# Designing a minibinder for an XRE family regulator

A tryptophan on a short strand is the landmark of this site, sitting among leucines and a proline with charged residues nearby. The target is an XRE family DNA-binding transcriptional regulator from Paenibacillaceae.

Target sequence: MLIWMLRSLMADRGIWSGAELARLLEERAGYRLSAPSISALLTQQPRQMKADTLDALCTALDCTPGELWRHTPRGQAEGA

Starting binder, 74 residues: SKEERELRAFMKRRSREWIRRIGAEAKANGPPPEENRIDDGPGKYGPITVDDMAEHNRQAREARAQFLAAKANQ

Backbone model:
């Protein structure tokens, strides 16, 4: 099963609002998403998204797509 | 550790290449499906789906194992 980890990754990085996420997307990835799109990412389980959006999220949060869309809770370095 | 840093760098490069390739293939295949499309970003690549991501995750686990095995043979 896939678990959408966006809010957890944000919390780990001290990011607490959609507005802050939107600023990081623009600053780090040069990518602008509308406030409704940001809200949807924070409140829903996406079933698809543009590859550009996934890439931008990974850039802004310094993560891999597998960390954002986690297939299992932990299958590797659990204690790391 | 140095090995963990190298593994993470390898997995990041692999994942970024995968995103671009799958997005380019999806764009070439026509308009994206309507269901649960979340974003209105300015990007030019097509959608990545949960099915694409599940397959990527399986292949990523195999790639990680191969990377670690290659290190053990050095």
């Amino acid at each position: 099963m896939l678990i959408w980890m966006l809010r957890s990754l944000m919390a780990d990085r001290g990011i607490w609002s959609g507005a802050e996420l939107a600023r990081l997307l623009e600053e780090r990835a040069g990518y602008r998403l509308s406030a409704p799109s940001i809200s949807a990412l924070l409140t829903q389980q996406p079933r698809q998204m543009k590859a550009d959006t996934l890439d931008a999220l990974c850039t802004a949060l310094d993560c891999t797509p597998g960390e954002l869309w986690r297939h299992t809770p932990r299958g590797q370095a659990e204690g790391a | 550790s140095k090995e963990e840093r190298e593994l993470r760098a390898f997995m990041k490069r692999r994942s970024r290449e995968w995103i671009r390739r799958i997005g380019a293939e999806a764009k070439a295949n026509g308009p994206p499906p309507e269901e649960n499309r979340i974003d209105d970003g300015p990007g030019k690549y097509g959608p990545i789906t949960v099915d694409d991501m599940a397959e990527h995750n399986r292949q990523a686990r195999e790639a990680r194992a191969q990377f670690l095995a290659a290190k053990a043979n050095q």

Nothing here is measured in a laboratory: every structure and outcome is computed. Changes always refer to binder residues, and each candidate is compared with the parent, the best design so far.

## The helices and the long loop

Problem. Ser15, in the first helix, rests against target Pro65. Is Ser15Ile predicted to make the binder less effective?

Solution. Yes, less effective. The model finds no convincing pose, so new contacts are unknown. A branched side chain may crowd this spot.

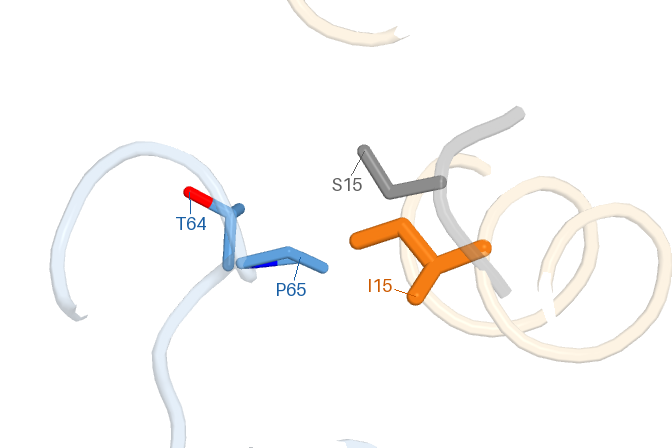
Ser15Ile beside target Thr64 and Pro65, with the old side chain gray, the new one orange and target residues blue. The close-ups each come from a single predicted structure, whose polar contacts are dashed; some don't hold up in repeat predictions, and the text doesn't count them.

Problem. Loop residue Glu35 forms a salt bridge with target Arg47. Does the Glu35Pro variant still hold on as well in the model?

Solution. Yes, and even better, so it becomes the parent. Proline only grazes target Gln48; stiffening the loop may outweigh the lost bridge.

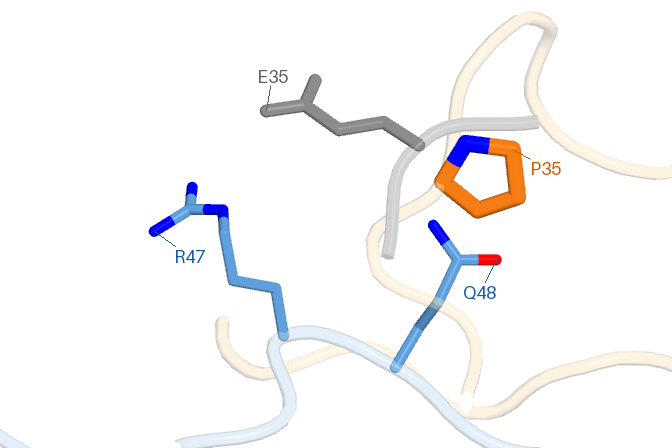
Glu35Pro near target Arg47 and Gln48.

Problem. Arg8, in the first helix, bridges to target Glu67 and bonds to the Asp62 backbone, near like-charged Arg13. Loop residue Gly43 bonds to target Lys50, and Met53, in the second helix, touches target Leu2, Pro65 and Trp69. How would Arg8Lys + Gly43Ser + Met53Ile fare?

Solution. Likely worse than the parent. Lys8 pairs with target Asp62, Ser43 bonds to target Asp52, and Ile53 cedes Pro65 to binder His56. Binder Tyr45 and Gly46 lose backbone bonds, suggesting a disturbed loop, though no change is isolated.

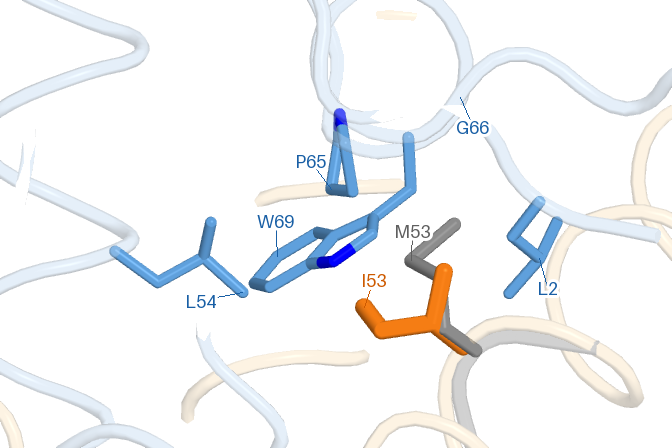
Met53Ile among target Leu2, Leu54, Pro65, Gly66 and Trp69.

## The loop and the short strand

Problem. Pro35 grazes target Gln48, and Gly43's backbone bonds to target Lys50. Does Pro35Gly + Gly43Ser tend to improve or spoil predicted binding?

Solution. It tends to spoil it. Gly35 still grazes Gln48 and Ser43 again bonds to target Asp52, but binder residues 44 to 46 lose backbone bonds. Both Ser43 candidates disrupt this stretch, hinting that it needs glycine's flexibility.

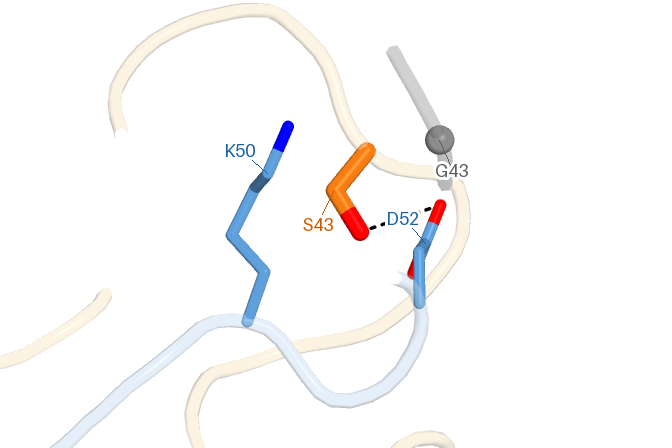
Gly43Ser beside target Lys50 and Asp52.

Problem. Pro35 and strand residue Pro47 lie by target Gln48, while Lys44's backbone bonds to target Asp52. Does Pro35Glu + Lys44Asp + Pro47Tyr weaken predicted binding?

Solution. No, it is about equally effective, and the parent stays. Glu35 brushes target Arg47 and Gln48, Asp44 makes no lasting contact, and Tyr47 spans target Gln48, Met49 and Lys50. Gains and losses may cancel.

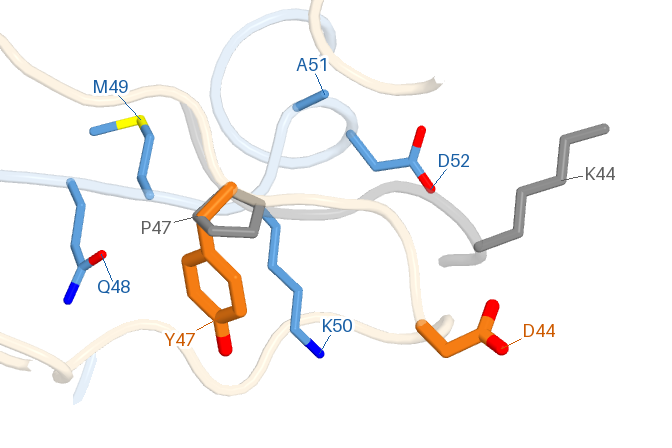
Pro47Tyr and Lys44Asp along target Gln48 through Asp52.

Problem. Loop residue Tyr45 lies against target Ala51 and Asp52, its backbone bonding to the latter. Does Tyr45Pro keep the modelled hold?

Solution. No, it holds far less well. Pro45 loses steady contact, and binder Gly46 loses its bond to target Ala51. Proline lacks both the aromatic ring and a backbone NH, and either could matter.

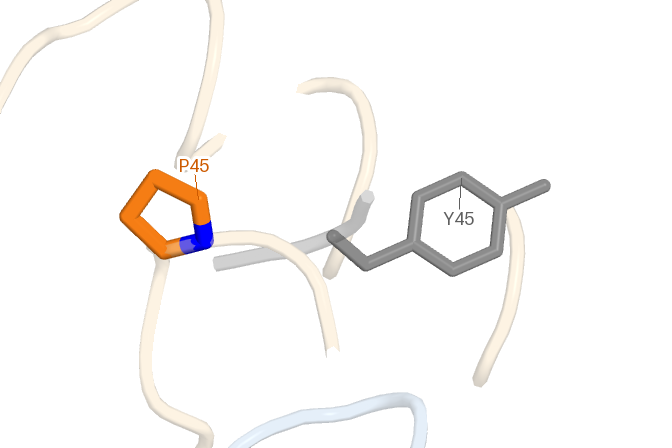
Tyr45Pro, with the old binder overlaid on the new pose and no target residue near enough to draw.

## The helical faces

Problem. Lys12, in the first helix, forms a salt bridge with target Asp62; His56, in the second, brushes target Pro65. How would Lys12Leu + His56Arg fare?

Solution. Likely worse than the parent. Leu12 meets target Cys63 and Thr64, Arg56 rests on Pro65, and binder Asn57 loses its bond to the target Trp69 backbone. Giving up the charge pair is a plausible cost, but either change could be responsible.

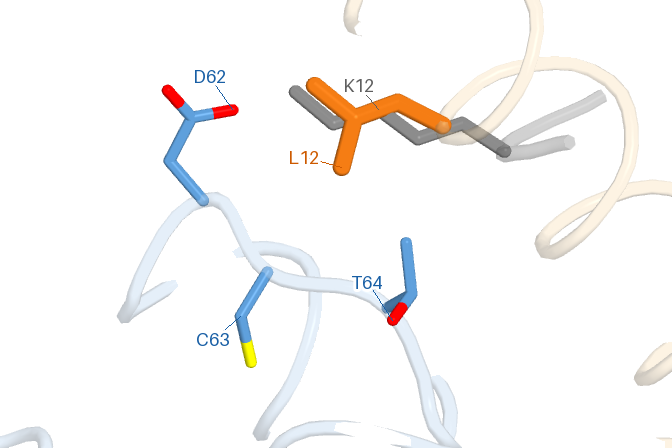
Lys12Leu beside target Asp62, Cys63 and Thr64.

Problem. Met53 nestles against target Leu2, Pro65 and Trp69. Does Met53Tyr help or harm predicted binding?

Solution. It tends to harm it. Tyrosine keeps those partners and adds target Gly66, but binder Asn57 loses its bond to Trp69. The bulky ring may nudge the helix aside.

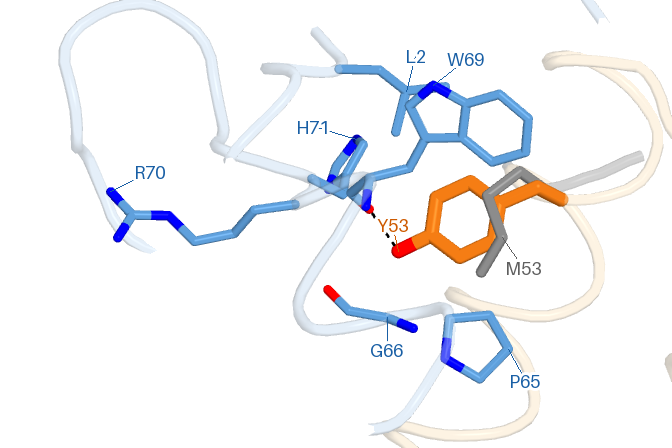
Met53Tyr among target Leu2, Pro65, Gly66, Trp69, Arg70 and His71.

Problem. Gly23 grazes target Ala51, and loop residue Ile38 touches target Ala40, Leu41 and Pro46. Asn57 bonds to the target Trp69 backbone and touches His71. Is Gly23Ser + Ile38Leu + Asn57Gln predicted to be less effective?

Solution. Yes, less effective. Ser23 also brushes target Asp52, Leu38 keeps only Ala40, and the longer Gln57 bonds to target Gly66 instead. Poorer packing or the shifted bond could explain it.

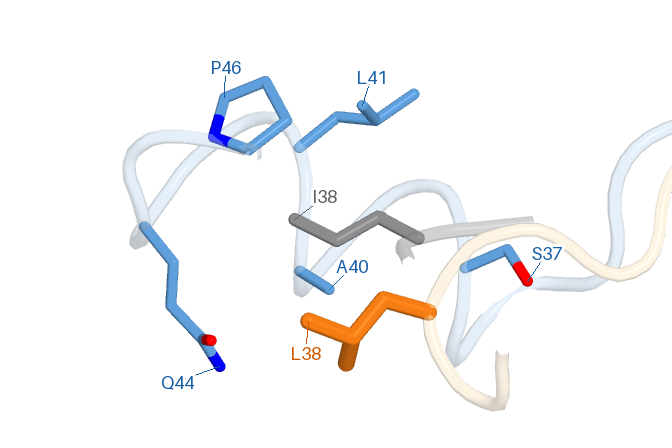
Ile38Leu near target Ser37, Ala40, Leu41, Gln44 and Pro46.

## The strand and its surroundings

Problem. Pro47 rests on target Gln48. Does Pro47Lys hold on as well in the model?

Solution. Yes, about as well, so the parent stays. Lysine also reaches target Met49 and Lys50, as tyrosine did. This strand position seems tolerant, with little to gain from broader contact.

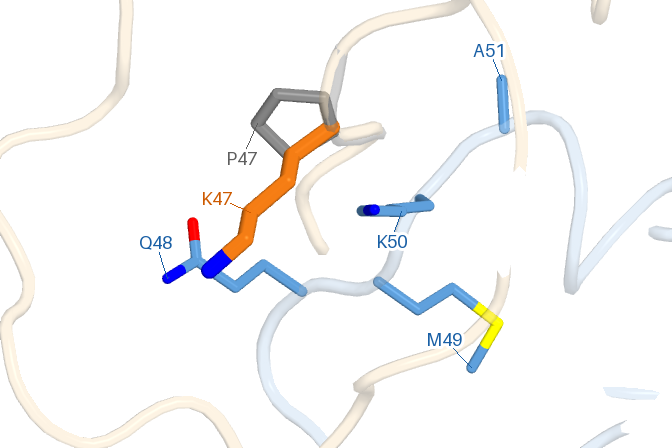
Pro47Lys along target Gln48, Met49, Lys50 and Ala51.

Problem. Loop residue Glu34 has no lasting contact; Met53 touches target Leu2, Pro65 and Trp69. How would Glu34Gln + Met53Ile fare?

Solution. Likely better, and it becomes the parent. Gln34 grazes target Gln48, while Ile53 keeps Leu2 and Trp69 and binder His56 takes over Pro65. Compact isoleucine may suit this greasy patch, but it also appeared in a losing candidate, so the credit belongs to the pair.

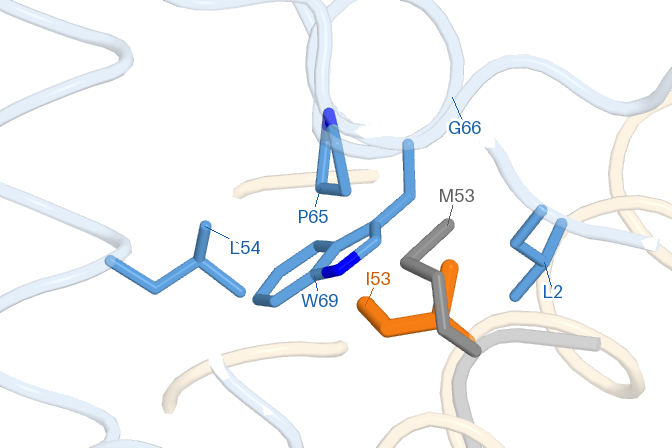
Met53Ile among target Leu2, Leu54, Pro65, Gly66 and Trp69.

Problem. In the loop, Asp40 hydrogen-bonds to target Ser34 and Ser37, Tyr45 lies on target Ala51 and Asp52, and Gly46 pairs with the Ala51 backbone. Does Asp40Thr + Tyr45Leu + Gly46Asp improve or spoil predicted binding?

Solution. It spoils it badly. Thr40 and Leu45 lose steady contact, and Asp46 merely brushes target Met49 and Lys50. Several anchors vanish together, so their shares are unknown.

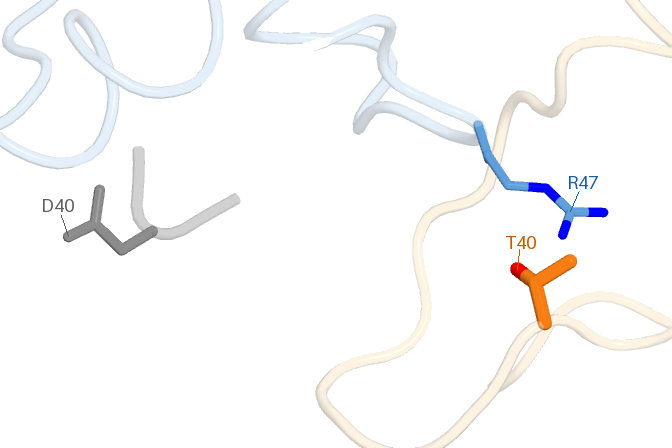
Asp40Thr with target Arg47, the old binder overlaid on the new pose.

## The loop beside target Gln48

Problem. Neither Gly30 nor Arg37 keeps a contact with the target. Does Gly30Pro + Arg37Ser make the modelled binder less effective?

Solution. No, more effective, and it becomes the parent. Pro30 makes no steady contact and Ser37 just grazes target Gln48, but binder Asn36 and Ile38 gain backbone bonds to target Arg47 and Gln48. The loop apparently settles into a better path.

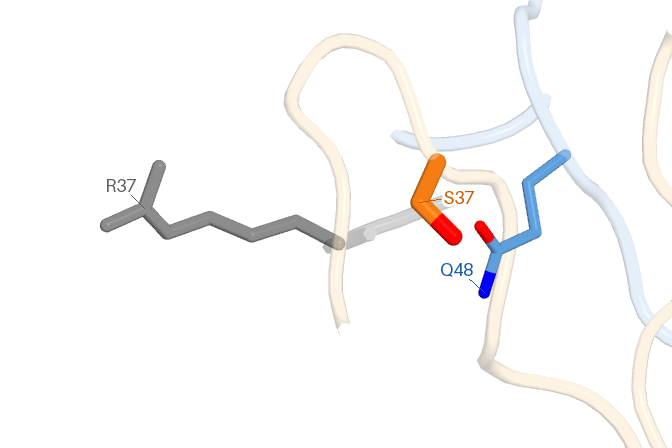
Arg37Ser near target Gln48, the old binder overlaid on the new pose.

Problem. Pro32 lightly touches target Gln48. Does Pro32Val retain the predicted hold?

Solution. Yes, about as well, and the parent stays. Valine touches Gln48 just as lightly, suggesting a peripheral position.

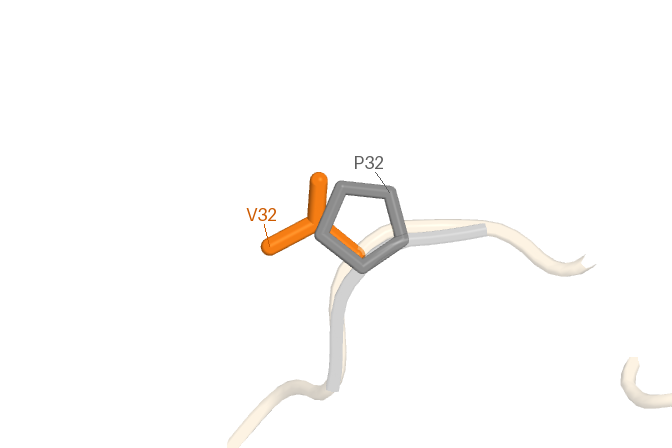
Pro32Val, with no target residue near enough to draw.

Problem. Gln34 now bonds to target Arg47 and rests on Gln48; Asp39 grazes target Lys50. How would Gln34Tyr + Asp39Trp fare?

Solution. Likely on par with the parent, which stays. Both rings lie against Gln48, and Tyr34 also touches Arg47. Binder Ile38 loses packing and Gly43 loses its bond, perhaps offsetting the gains.

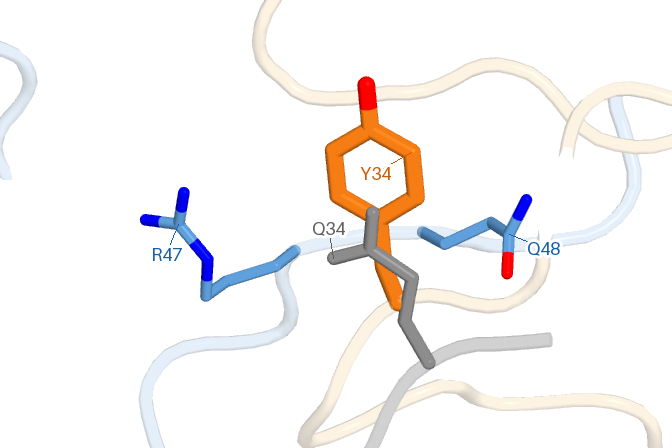
Gln34Tyr beside target Arg47 and Gln48.

Problem. Binder Glu4 and Asp52, one in each helix, have no lasting contacts, while Pro47 rests on target Gln48. Does Glu4Ala + Pro47Lys + Asp52His help or harm predicted binding?

Solution. It tends to help, and the candidate is kept. Lys47 spans target Gln48 to Lys50, and binder Gln34 and Pro35 settle against target Arg47. Ala4 and His52 make no steady contact, and Pro47Lys made little difference earlier, so the contacts do not clearly explain the gain.

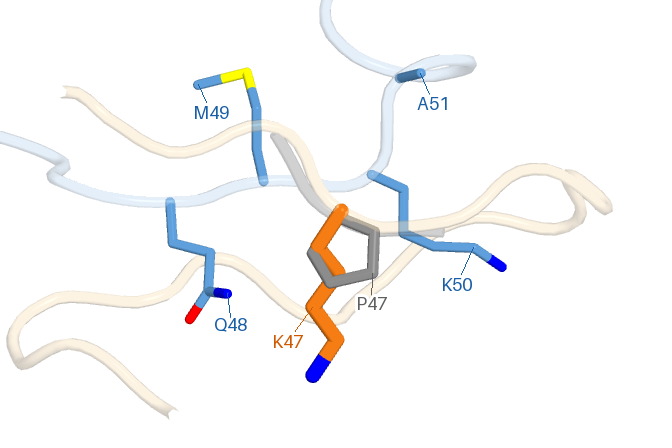
Pro47Lys along target Gln48, Met49, Lys50 and Ala51.

## What this target wants

The best design carries Glu4Ala + Gly30Pro + Glu34Gln + Glu35Pro + Arg37Ser + Pro47Lys + Asp52His + Met53Ile. It is predicted to bind far better than the start, with a confidently modelled interface.

Final sequence: SKEARELRAFMKRRSREWIRRIGAEAKANPPPPQPNSIDDGPGKYGKITVDHIAEHNRQAREARAQFLAAKANQ

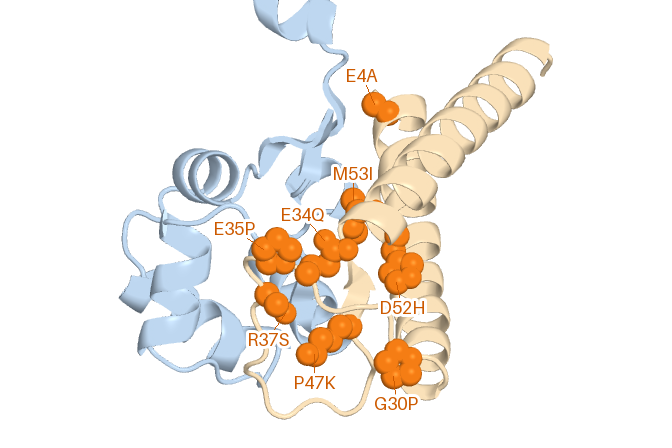
The final complex, with the target pale blue, the binder pale orange and changed side chains as orange spheres.

The predictions favor a binder that follows the target's backbone from Arg47 to Asp52, with glycines at binder positions 41, 43 and 46, Tyr45 against target Ala51 and Asp52, and Asp40 bonding to target Ser34 and Ser37. Prolines at binder positions 30 and 35 accompany gains, while positions 32 and 47 tolerate alternatives.

The favored design sets basic Arg8, Lys12 and Arg16 against target Glu67, Asp62 and Asp55, and keeps small Ser15 beside target Pro65. Hydrophobic Ile19 and Ile48 cover target Ala51 and Leu54, while Val50 and Ile53 meet target Trp69, whose backbone bonds to binder Asn57.

The predictions disfavor isoleucine at binder position 15, tyrosine at 53 and, most strongly, changes that disturb the loop around Tyr45. Extra side-chain contact seems to offer little when it costs bonds to the target's backbone.